Editing a minibinder against a DinB-like domain-containing protein

Target, a DinB-like domain-containing protein from a Chloroflexota bacterium (possibly one domain of it): MGADDFRARLSEARATLAATISKAEQQWVLGTEAKWGPRKIAEHVIADENYFANAVAAALQANGLEQQNIEAVEPQHALQLLEEMAVATDRIYGYIEDGDIDKLADIPAGQGFEQTIGGTVDFAVWHLMDHSKQISEYLNTK

Starting binder, 66 residues: QTLEKLLSAIYALMDMKDFEGEYHYLKEKLEELKAKYDKNSEEYKEYEKALKELEKVYEERKKRNQ

Modelled complex:
């Protein structure tokens, strides 16, 4: 898998999340601190895009993104913030060359993902998909 | 979702901004997966170990926020 495929994989995962968020209007504000609802899950996963991109930026010895407070009052706000985060983080991911994929990155020690730029992108993709499933499961409970 | 990926998510709690809800999500997820296995199975024991690791990481993360 070459570096050019990374943004496509992330875009596909973000599209899955976006589709899930689009279905969450009637349940958006539900949930508690102990069991997040759709709004809090979406805010969390969108904010974590910053974390993964910054791990890649650090491994490339490039500047990362400023940490931002993600507040998504309505599903449409979450969709807008997701797109804004996609634009911002794709600038960092666009710097990745094929020779960079195996460069070490400071992410959790090698359990499910390589501690490399490539492994960081794999983790980011999985994280988007896992929390999309979390939202979908919340929407399907009674 | 393999156990190894969930372990990576557990350790990422140290770096994530909003860790309280992620902890509760991971705990619930691990308990659900564990419940699919016989209590004497190796899989059950592996999920028990992961749950103990989750509690350890969560306590460490809370200390850093103090």
């Amino acid at each position: 898998m070459g570096a050019d495929d990374f943004r496509a994989r992330l875009s596909e995962a973000r599209a899955t999340l976006a589709a899930t968020i689009s279905k969450a209007e009637q349940q958006w504000v539900l949930g508690t601190e102990a069991k997040w609802g759709p709004r809090k899950i979406a805010e969390h996963v969108i904010a974590d895009e910053n974390y993964f991109a910054n791990a890649v930026a650090a491994a490339l010895q490039a500047n990362g993104l400023e940490q931002q407070n993600i507040e998504a009052v309505e599903p449409q706000h979450a969709l807008q913030l997701l797109e804004e985060m996609a634009v911002a983080t794709d600038r960092i991911y666009g710097y990745i060359e094929d020779g960079d994929i195996d460069k070490l990155a400071d992410i959790p020690a090698g359990q499910g993902f390589e501690q490399t730029i490539g492994g960081t992108v794999d983790f980011a993709v999985w994280h988007l998909m896992d929390h999309s499933k979390q939202i979908s499961e919340y929407l399907n409970t009674k | 979702q393999t156990l190894e990926k969930l372990l990576s998510a557990i350790y990422a709690l140290m770096d994530m901004k909003d860790f309280e809800g992620e902890y509760h999500y991971l705990k619930e997820k691990l308990e659900e997966l564990k419940a699919k296995y016989d209590k004497n199975s190796e899989e059950y024991k592996e999920y028990e170990k992961a749950l103990k690791e989750l509690e350890k990481v969560y306590e460490e993360r809370k200390k850093r926020n103090q």

The site on the target combined a helical surface with flanking loops. The helices presented aromatic residues (Y51, F52, F123, W126) alongside polar ones (H44, D48, H127, D130, H131, Q134), while the loops contributed E33 to W36 and the stretch from P108 to F113. The binder met this surface with helix 1, helix 2 and the loop connecting them.

All structures and binding outcomes here are computational predictions, and none comes from an assay. Each trial was built on, and compared with, the best design at that point, called the parent. Edits always refer to binder residues.

Trial 1. E4G/K17S ranked higher than the starting design and became the parent. In the binder's loop, K17 had only grazed target Q67 and N69, whereas S17 hydrogen-bonded to target H44 and D48 through both backbone and side chain. In helix 1, G4 gave up packing against target Q111 but kept the backbone bond to G112. Binder M16 also gained contact with target F52 and F123, while binder D15 lost its hydrogen bond to target Y51. A smaller residue at 17 probably let the loop settle closer, though neither edit was tested alone.

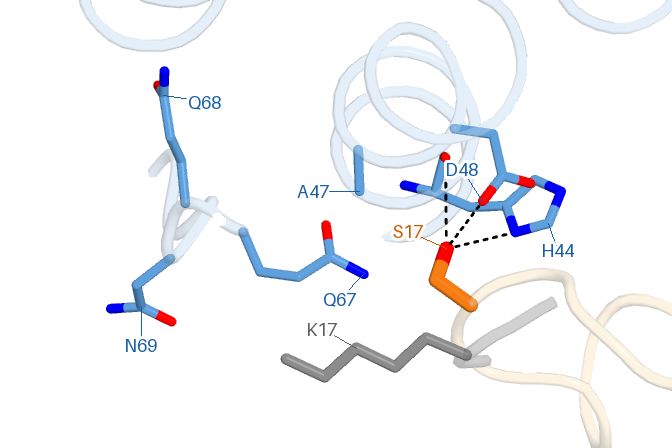
K17S near target H44, D48, Q67 and N69, with the old side chain in gray, the new one in orange and target residues in blue. In every panel, a dashed line is a polar contact in that particular model; only those that persist from model to model count as bonds in the text.

Trial 2. S8L/E22H was computed to be highly unfavorable. In the parent, S8 in helix 1 hydrogen-bonded to the backbone of target G112 and lay against F113 and F123, while E22 in helix 2 hydrogen-bonded to target H44 and H131. The variant could not be placed reliably. Leucine may have crowded a tight spot, and histidine may have been a poor substitute for a carboxylate facing other histidines.

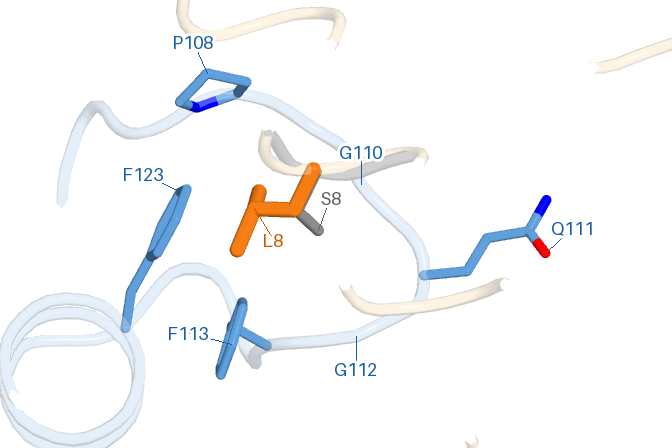
S8L laid onto the parent's pose, beside target G112, F113 and F123.

Trial 3. L6M/M16F left the ranking about the same and was not kept. In the binder's loop, F16 retained methionine's contacts with target H44, D48, F52, F123 and H127 and added Y51. However, M6 in helix 1 lost leucine's contact with target W126, and binder S17 lost its side-chain bond to target H44. These changes may have cancelled, or each may have mattered little.

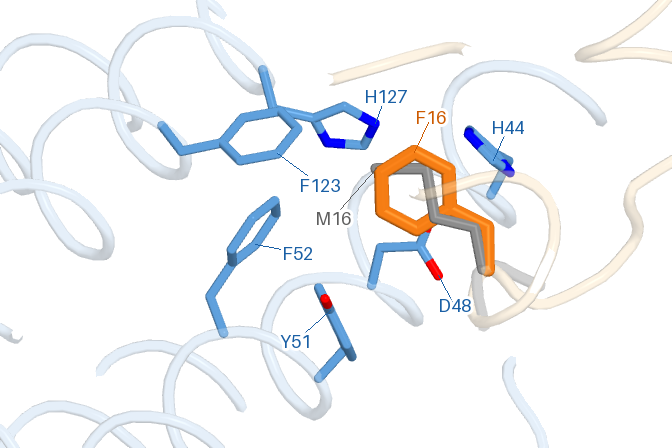
M16F among target H44, D48, Y51, F52, F123 and H127.

Trial 4. M16F/D18G was predicted to strengthen binding, and both edits were carried forward. F16 again reached target Y51, and the S17 side chain again let go of target H44. Loop residue D18 had packed against target W36 and formed a salt bridge with K40, while G18 only brushed W36. Those losses do not explain a gain, but comparison with trial 3 suggests that glycine helped, perhaps by easing the loop's backbone geometry. Keeping binder L6 could also have contributed.

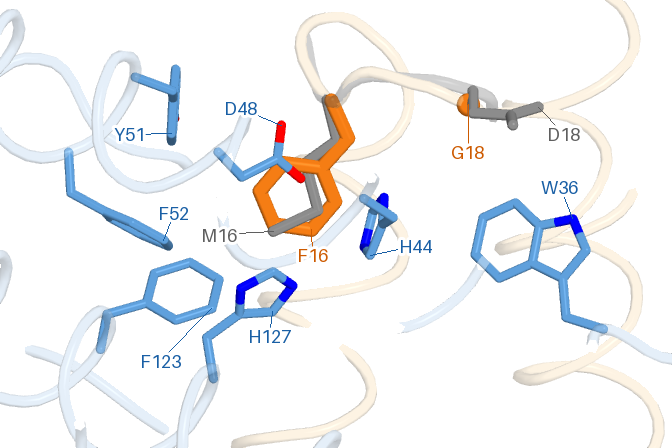
M16F and D18G with target W36, H44, Y51, F52 and F123.

Trial 5. G4T/D15A made no appreciable difference to the ranking, so the parent stayed. Both edits lay in helix 1. T4 kept the backbone bond to target G112 and added packing against Q111, while A15 touched target Y51 as aspartate had. The acidic group at 15 appeared dispensable.

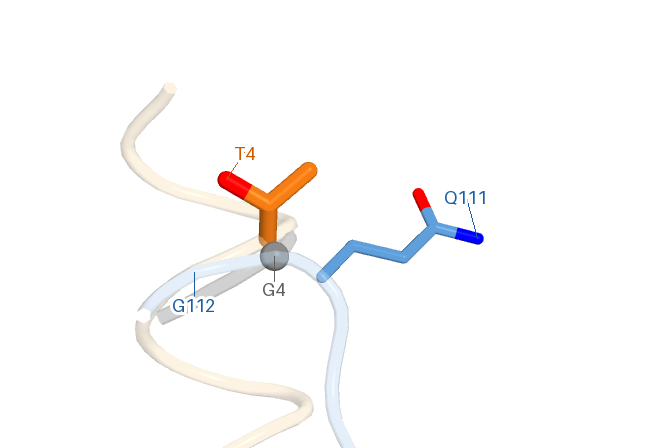
G4T next to target Q111 and G112.

Trial 6. G4D/S17A ranked level with the parent and was not adopted. D4 touched target Q111 and preserved the backbone bond to G112. A17 lost serine's side-chain bond to target D48 but retained the backbone bonds to H44 and D48. This suggests that small size and backbone placement mattered more at 17 than the hydroxyl did.

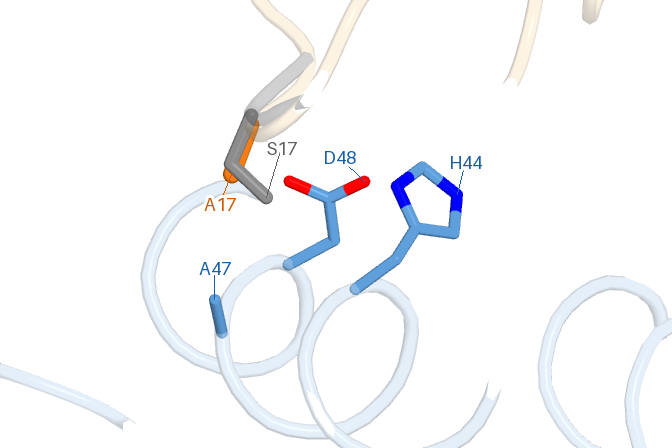
S17A beside target H44, A47 and D48.

Trial 7. S17H/G21N ranked far lower. No dependable model of the complex emerged, so the explanation rests on the parent. There, binder S17 sat close against target H44 and D48, and G21 in helix 2 lightly touched target E33 and W36. Both edits added bulk, and either could have pushed the loop away from its hydrogen-bonding partners.

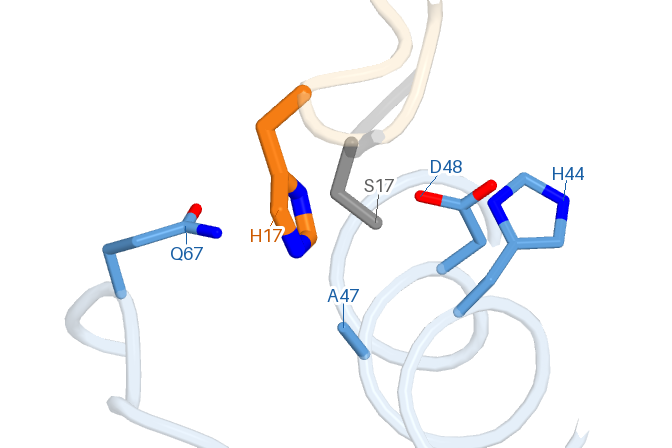
S17H overlaid on the parent's pose, with target H44, A47, D48 and Q67.

Trial 8. K5H/H24Y was computed to be roughly neutral, leaving the parent in place. In helix 1, H5 kept lysine's packing against target F113 and W126, and added contact with G112 and a hydrogen bond to W126. In helix 2, Y24 rested on target A34 just as histidine had. The extra contacts brought no evident benefit.

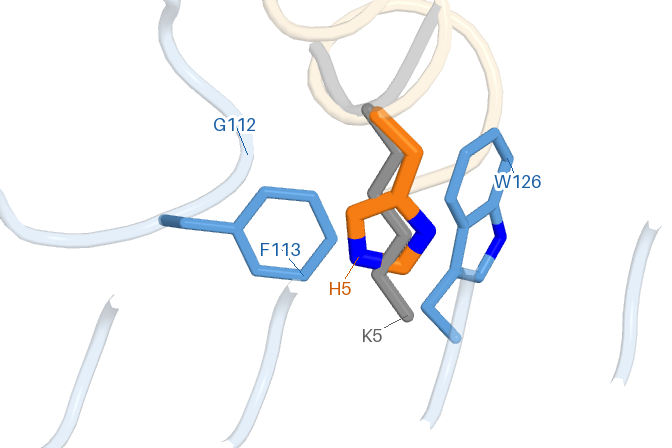
K5H against target G112, F113 and W126.

Trial 9. With L6M/E28D, predicted binding was essentially unchanged, and the parent was retained. M6 again lost contact with target W126. In helix 2, the shorter D28 gave up glutamate's salt bridge to target K35 and only skimmed A34. Neither lost interaction seemed essential, which for the salt bridge would fit the modest value of ion pairs that compete with water.

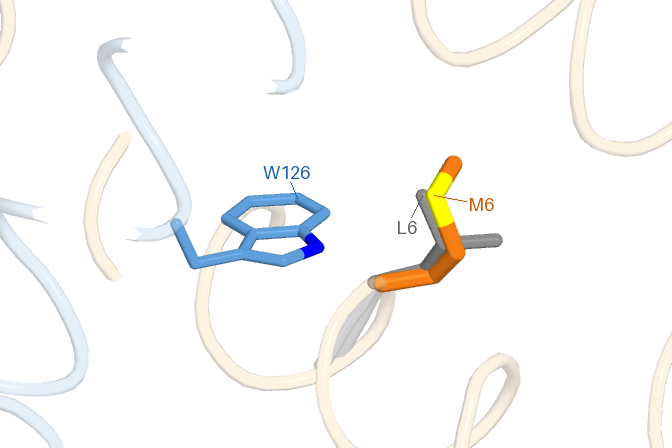
L6M beside target W126.

Trial 10. K5T/Y25H was predicted to weaken binding. T5 still lay against target F113 and W126. In helix 2, Y25 had hydrogen-bonded to target D130 and packed against D130, H131 and Q134. H25 kept that bond and added one to target Q134, but lost the packing on D130. The smaller ring probably covered this patch less well, although a cost from threonine cannot be excluded.

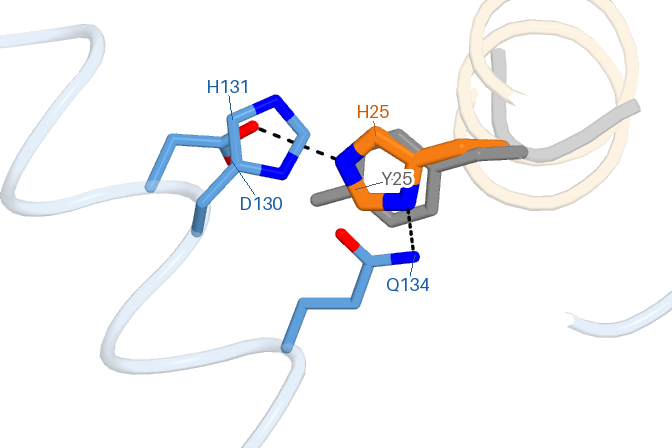
Y25H facing target D130, H131 and Q134.

Trial 11. G4V/S8Q ranked lower than the parent. Q8 reached further along the target loop, hydrogen-bonding to the backbone of P108, G112 and F113, and binder A9 and A12 gained contact with target F123 and P108, respectively. Yet position 8 no longer touched target F123, and V4 packed against target Q111 and G112 without the backbone bond. The larger side chains may have shifted helix 1 out of its preferred fit against that loop.

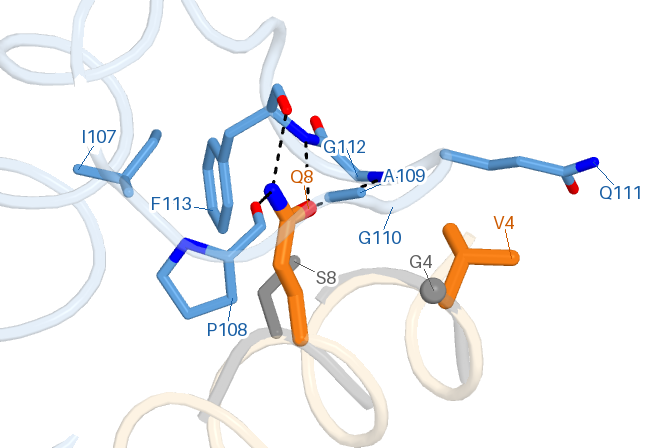
S8Q and G4V along the target stretch from I107 to F113.

Trial 12. Q1S/Y25N was computed to be strongly unfavorable. Binder position 1 had no lasting contact with the target before or after. N25 touched only target Q134, losing tyrosine's hydrogen bond to D130 and its packing against D130 and H131. Binder E22 also lost its bond to target H44. Y25N was therefore the likelier cause, and together with trial 10 it suggests a need for a large ring with a polar tip.

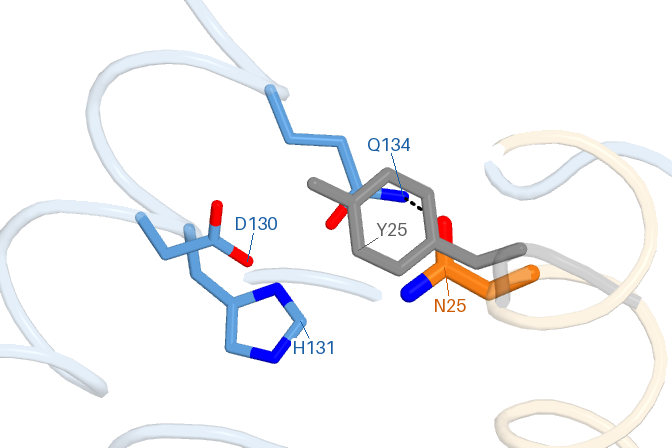
Y25N with target D130, H131 and Q134.

Trial 13. F16Y/E28P ranked far below the parent. The variant had no trustworthy bound structure from which to read contacts. Tyrosine added a hydroxyl where binder F16 nestled among target aromatics and histidines. Proline removed the side chain that paired with target K35 and, lacking a backbone NH, may have disrupted helix 2. This trial could not separate the two effects.

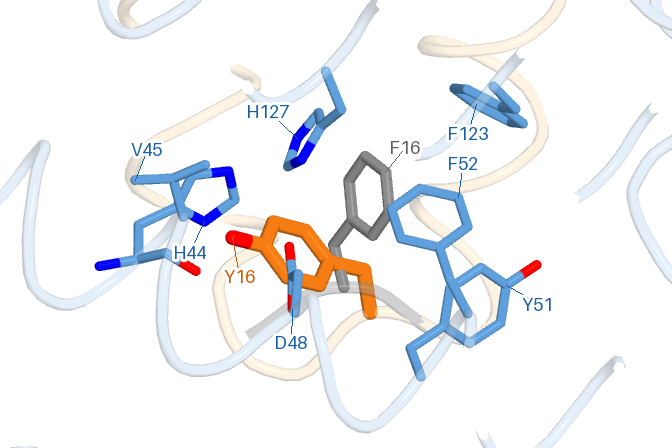
F16Y placed on the parent's pose, among target H44, D48, Y51, F52, F123 and H127.

Trial 14. K5V/E20K had little effect on predicted binding and was not carried forward. V5 maintained contact with target F113 and W126 and also touched G112. In helix 2, E20 had sat near the like-charged target E33, and K20 packed against that residue instead. Relieving the apparent repulsion gave no net gain, perhaps because solvent already screened it.

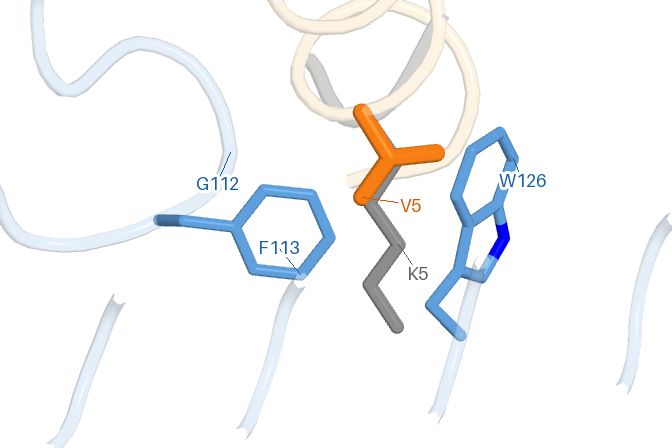
K5V near target G112, F113 and W126.

Trial 15. G4E/F16M ranked about the same, so the parent stood. Both edits restored starting residues. E4 regained contact with target Q111 while keeping the G112 backbone bond, and M16 touched the same target residues as phenylalanine, including Y51. That this double reversal was tolerated points to K17S and D18G as the likelier sources of the earlier gains.

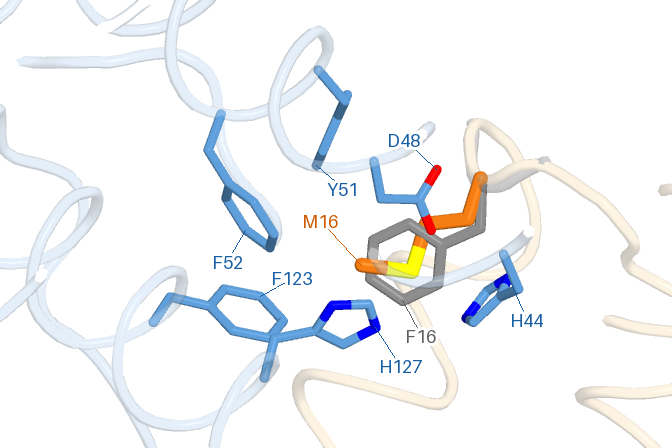
F16M surrounded by target H44, D48, Y51, F52, F123 and H127.

Trial 16. K5P/Y11G was computed to be favorable, and this variant became the parent. Both edits were in helix 1. P5 packed against target F113 and W126 as lysine had, while G11 kept only a trace of tyrosine's contact with target P108. The contacts at these positions do not account for the gain. Proline is often tolerated near the start of a helix and sits well against aromatic rings, and removing tyrosine may have let the helix approach more closely, but neither edit was isolated.

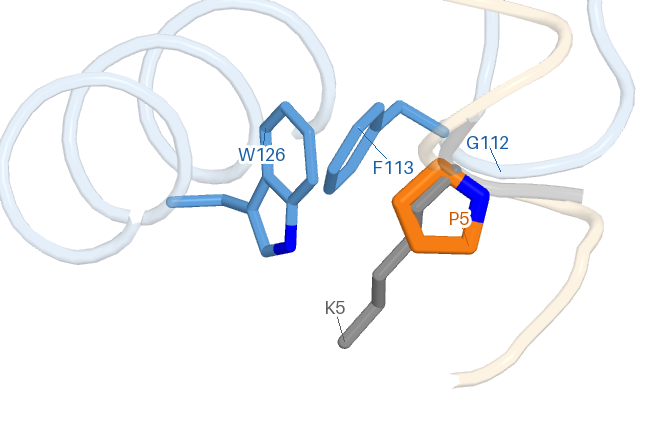
K5P beside target G112, F113 and W126.

Trial 17. L6Q/F16Q was predicted to weaken binding greatly. In the parent, binder L6 lay on target W126, and binder F16 occupied the pocket lined by target Y51, F52 and F123. The variant gave no reliable binding arrangement. Since losing the position 6 contact had been tolerated earlier, a polar amide in that pocket was the more plausible problem.

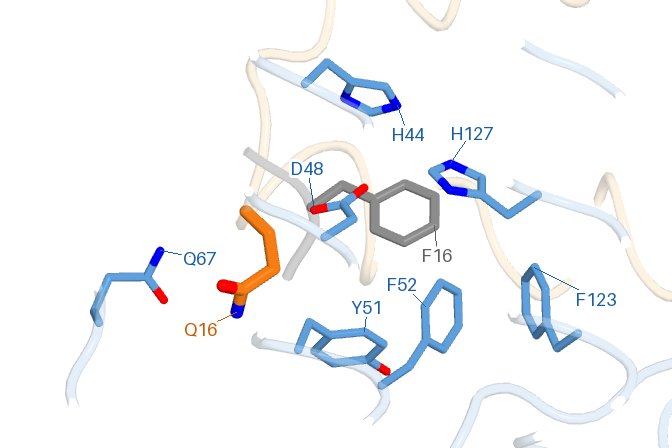
F16Q with target H44, D48, Y51, F52, F123 and H127.

Trial 18. Q1A/F16Y ranked lower. At the binder's N-terminus, alanine lost only a glancing contact with target K133. Y16 kept most of phenylalanine's neighbors but no longer touched target F123, and binder S17 lost a hydrogen bond to the backbone of target H44. The added hydroxyl probably displaced the ring and disturbed the loop. The steeper drop in trial 13 may thus have owed something to E28P, although the parents differed.

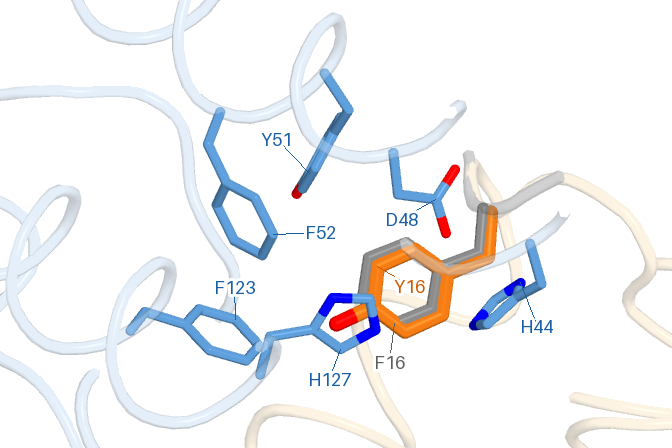
F16Y among target H44, D48, Y51, F52, F123 and H127.

Trial 19. S8M/S17A was computed to be unfavorable. M8 added packing against target I107 and G110 but lost serine's hydrogen bond to G112. Binder G4 also lost its backbone bond to target G112, and binder F16 lost contact with target F123. A17 kept only its backbone bonds to target H44 and D48. Because S17A had been tolerated in trial 6, the bulkier residue at 8 was the likelier cause, consistent with trials 2 and 11.

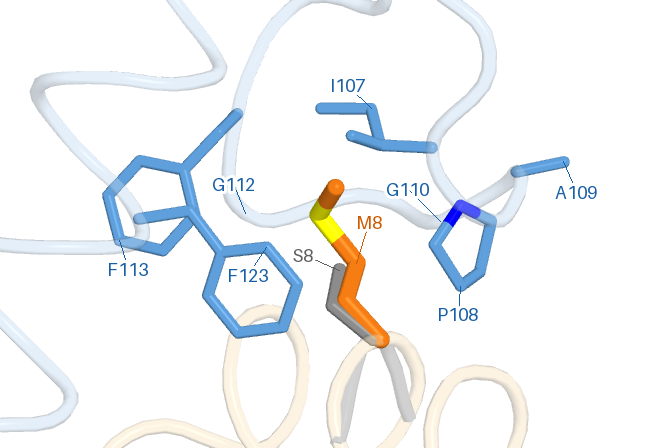
S8M beside target I107, G110, G112, F113 and F123.

The best design overall came from trial 16. It carried E4G/K5P/Y11G/M16F/K17S/D18G, ranked far higher than the start and had a confidently predicted interface.

Final binder: QTLGPLLSAIGALMDFSGFEGEYHYLKEKLEELKAKYDKNSEEYKEYEKALKELEKVYEERKKRNQ

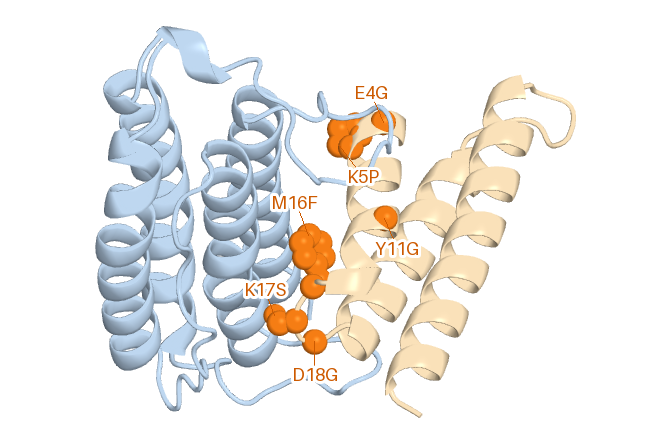
The whole final complex, with the target in pale blue, the binder in pale orange and side chains that differ from the start as orange spheres.

Against this target, the predictions favor a binder whose connecting loop fits closely. That means a hydrophobic phenylalanine or methionine at 16 for the pocket around target Y51, F52 and F123, a small residue such as serine at 17 whose backbone can reach target H44 and D48, and probably glycine at 18. In helix 1, they favor serine at 8 and an intact backbone bond from position 4, both directed at target G112. Position 5 accepted varied side chains against target F113 and W126, with proline ranking best when paired with glycine at 11. In helix 2, they favor tyrosine at 25 against target D130, H131 and Q134 and, less certainly, glutamate at 22 facing target H44 and H131.

The changes to avoid, as inferred from paired edits, are added bulk at 8 or around 17 and 21, a polar group at 16, a smaller side chain at 25 and proline within helix 2. Binder positions 6, 15, 20 and 24 appeared more forgiving. Extra contacts alone did not reliably improve predicted binding, especially when they came at the expense of the backbone bond to target G112.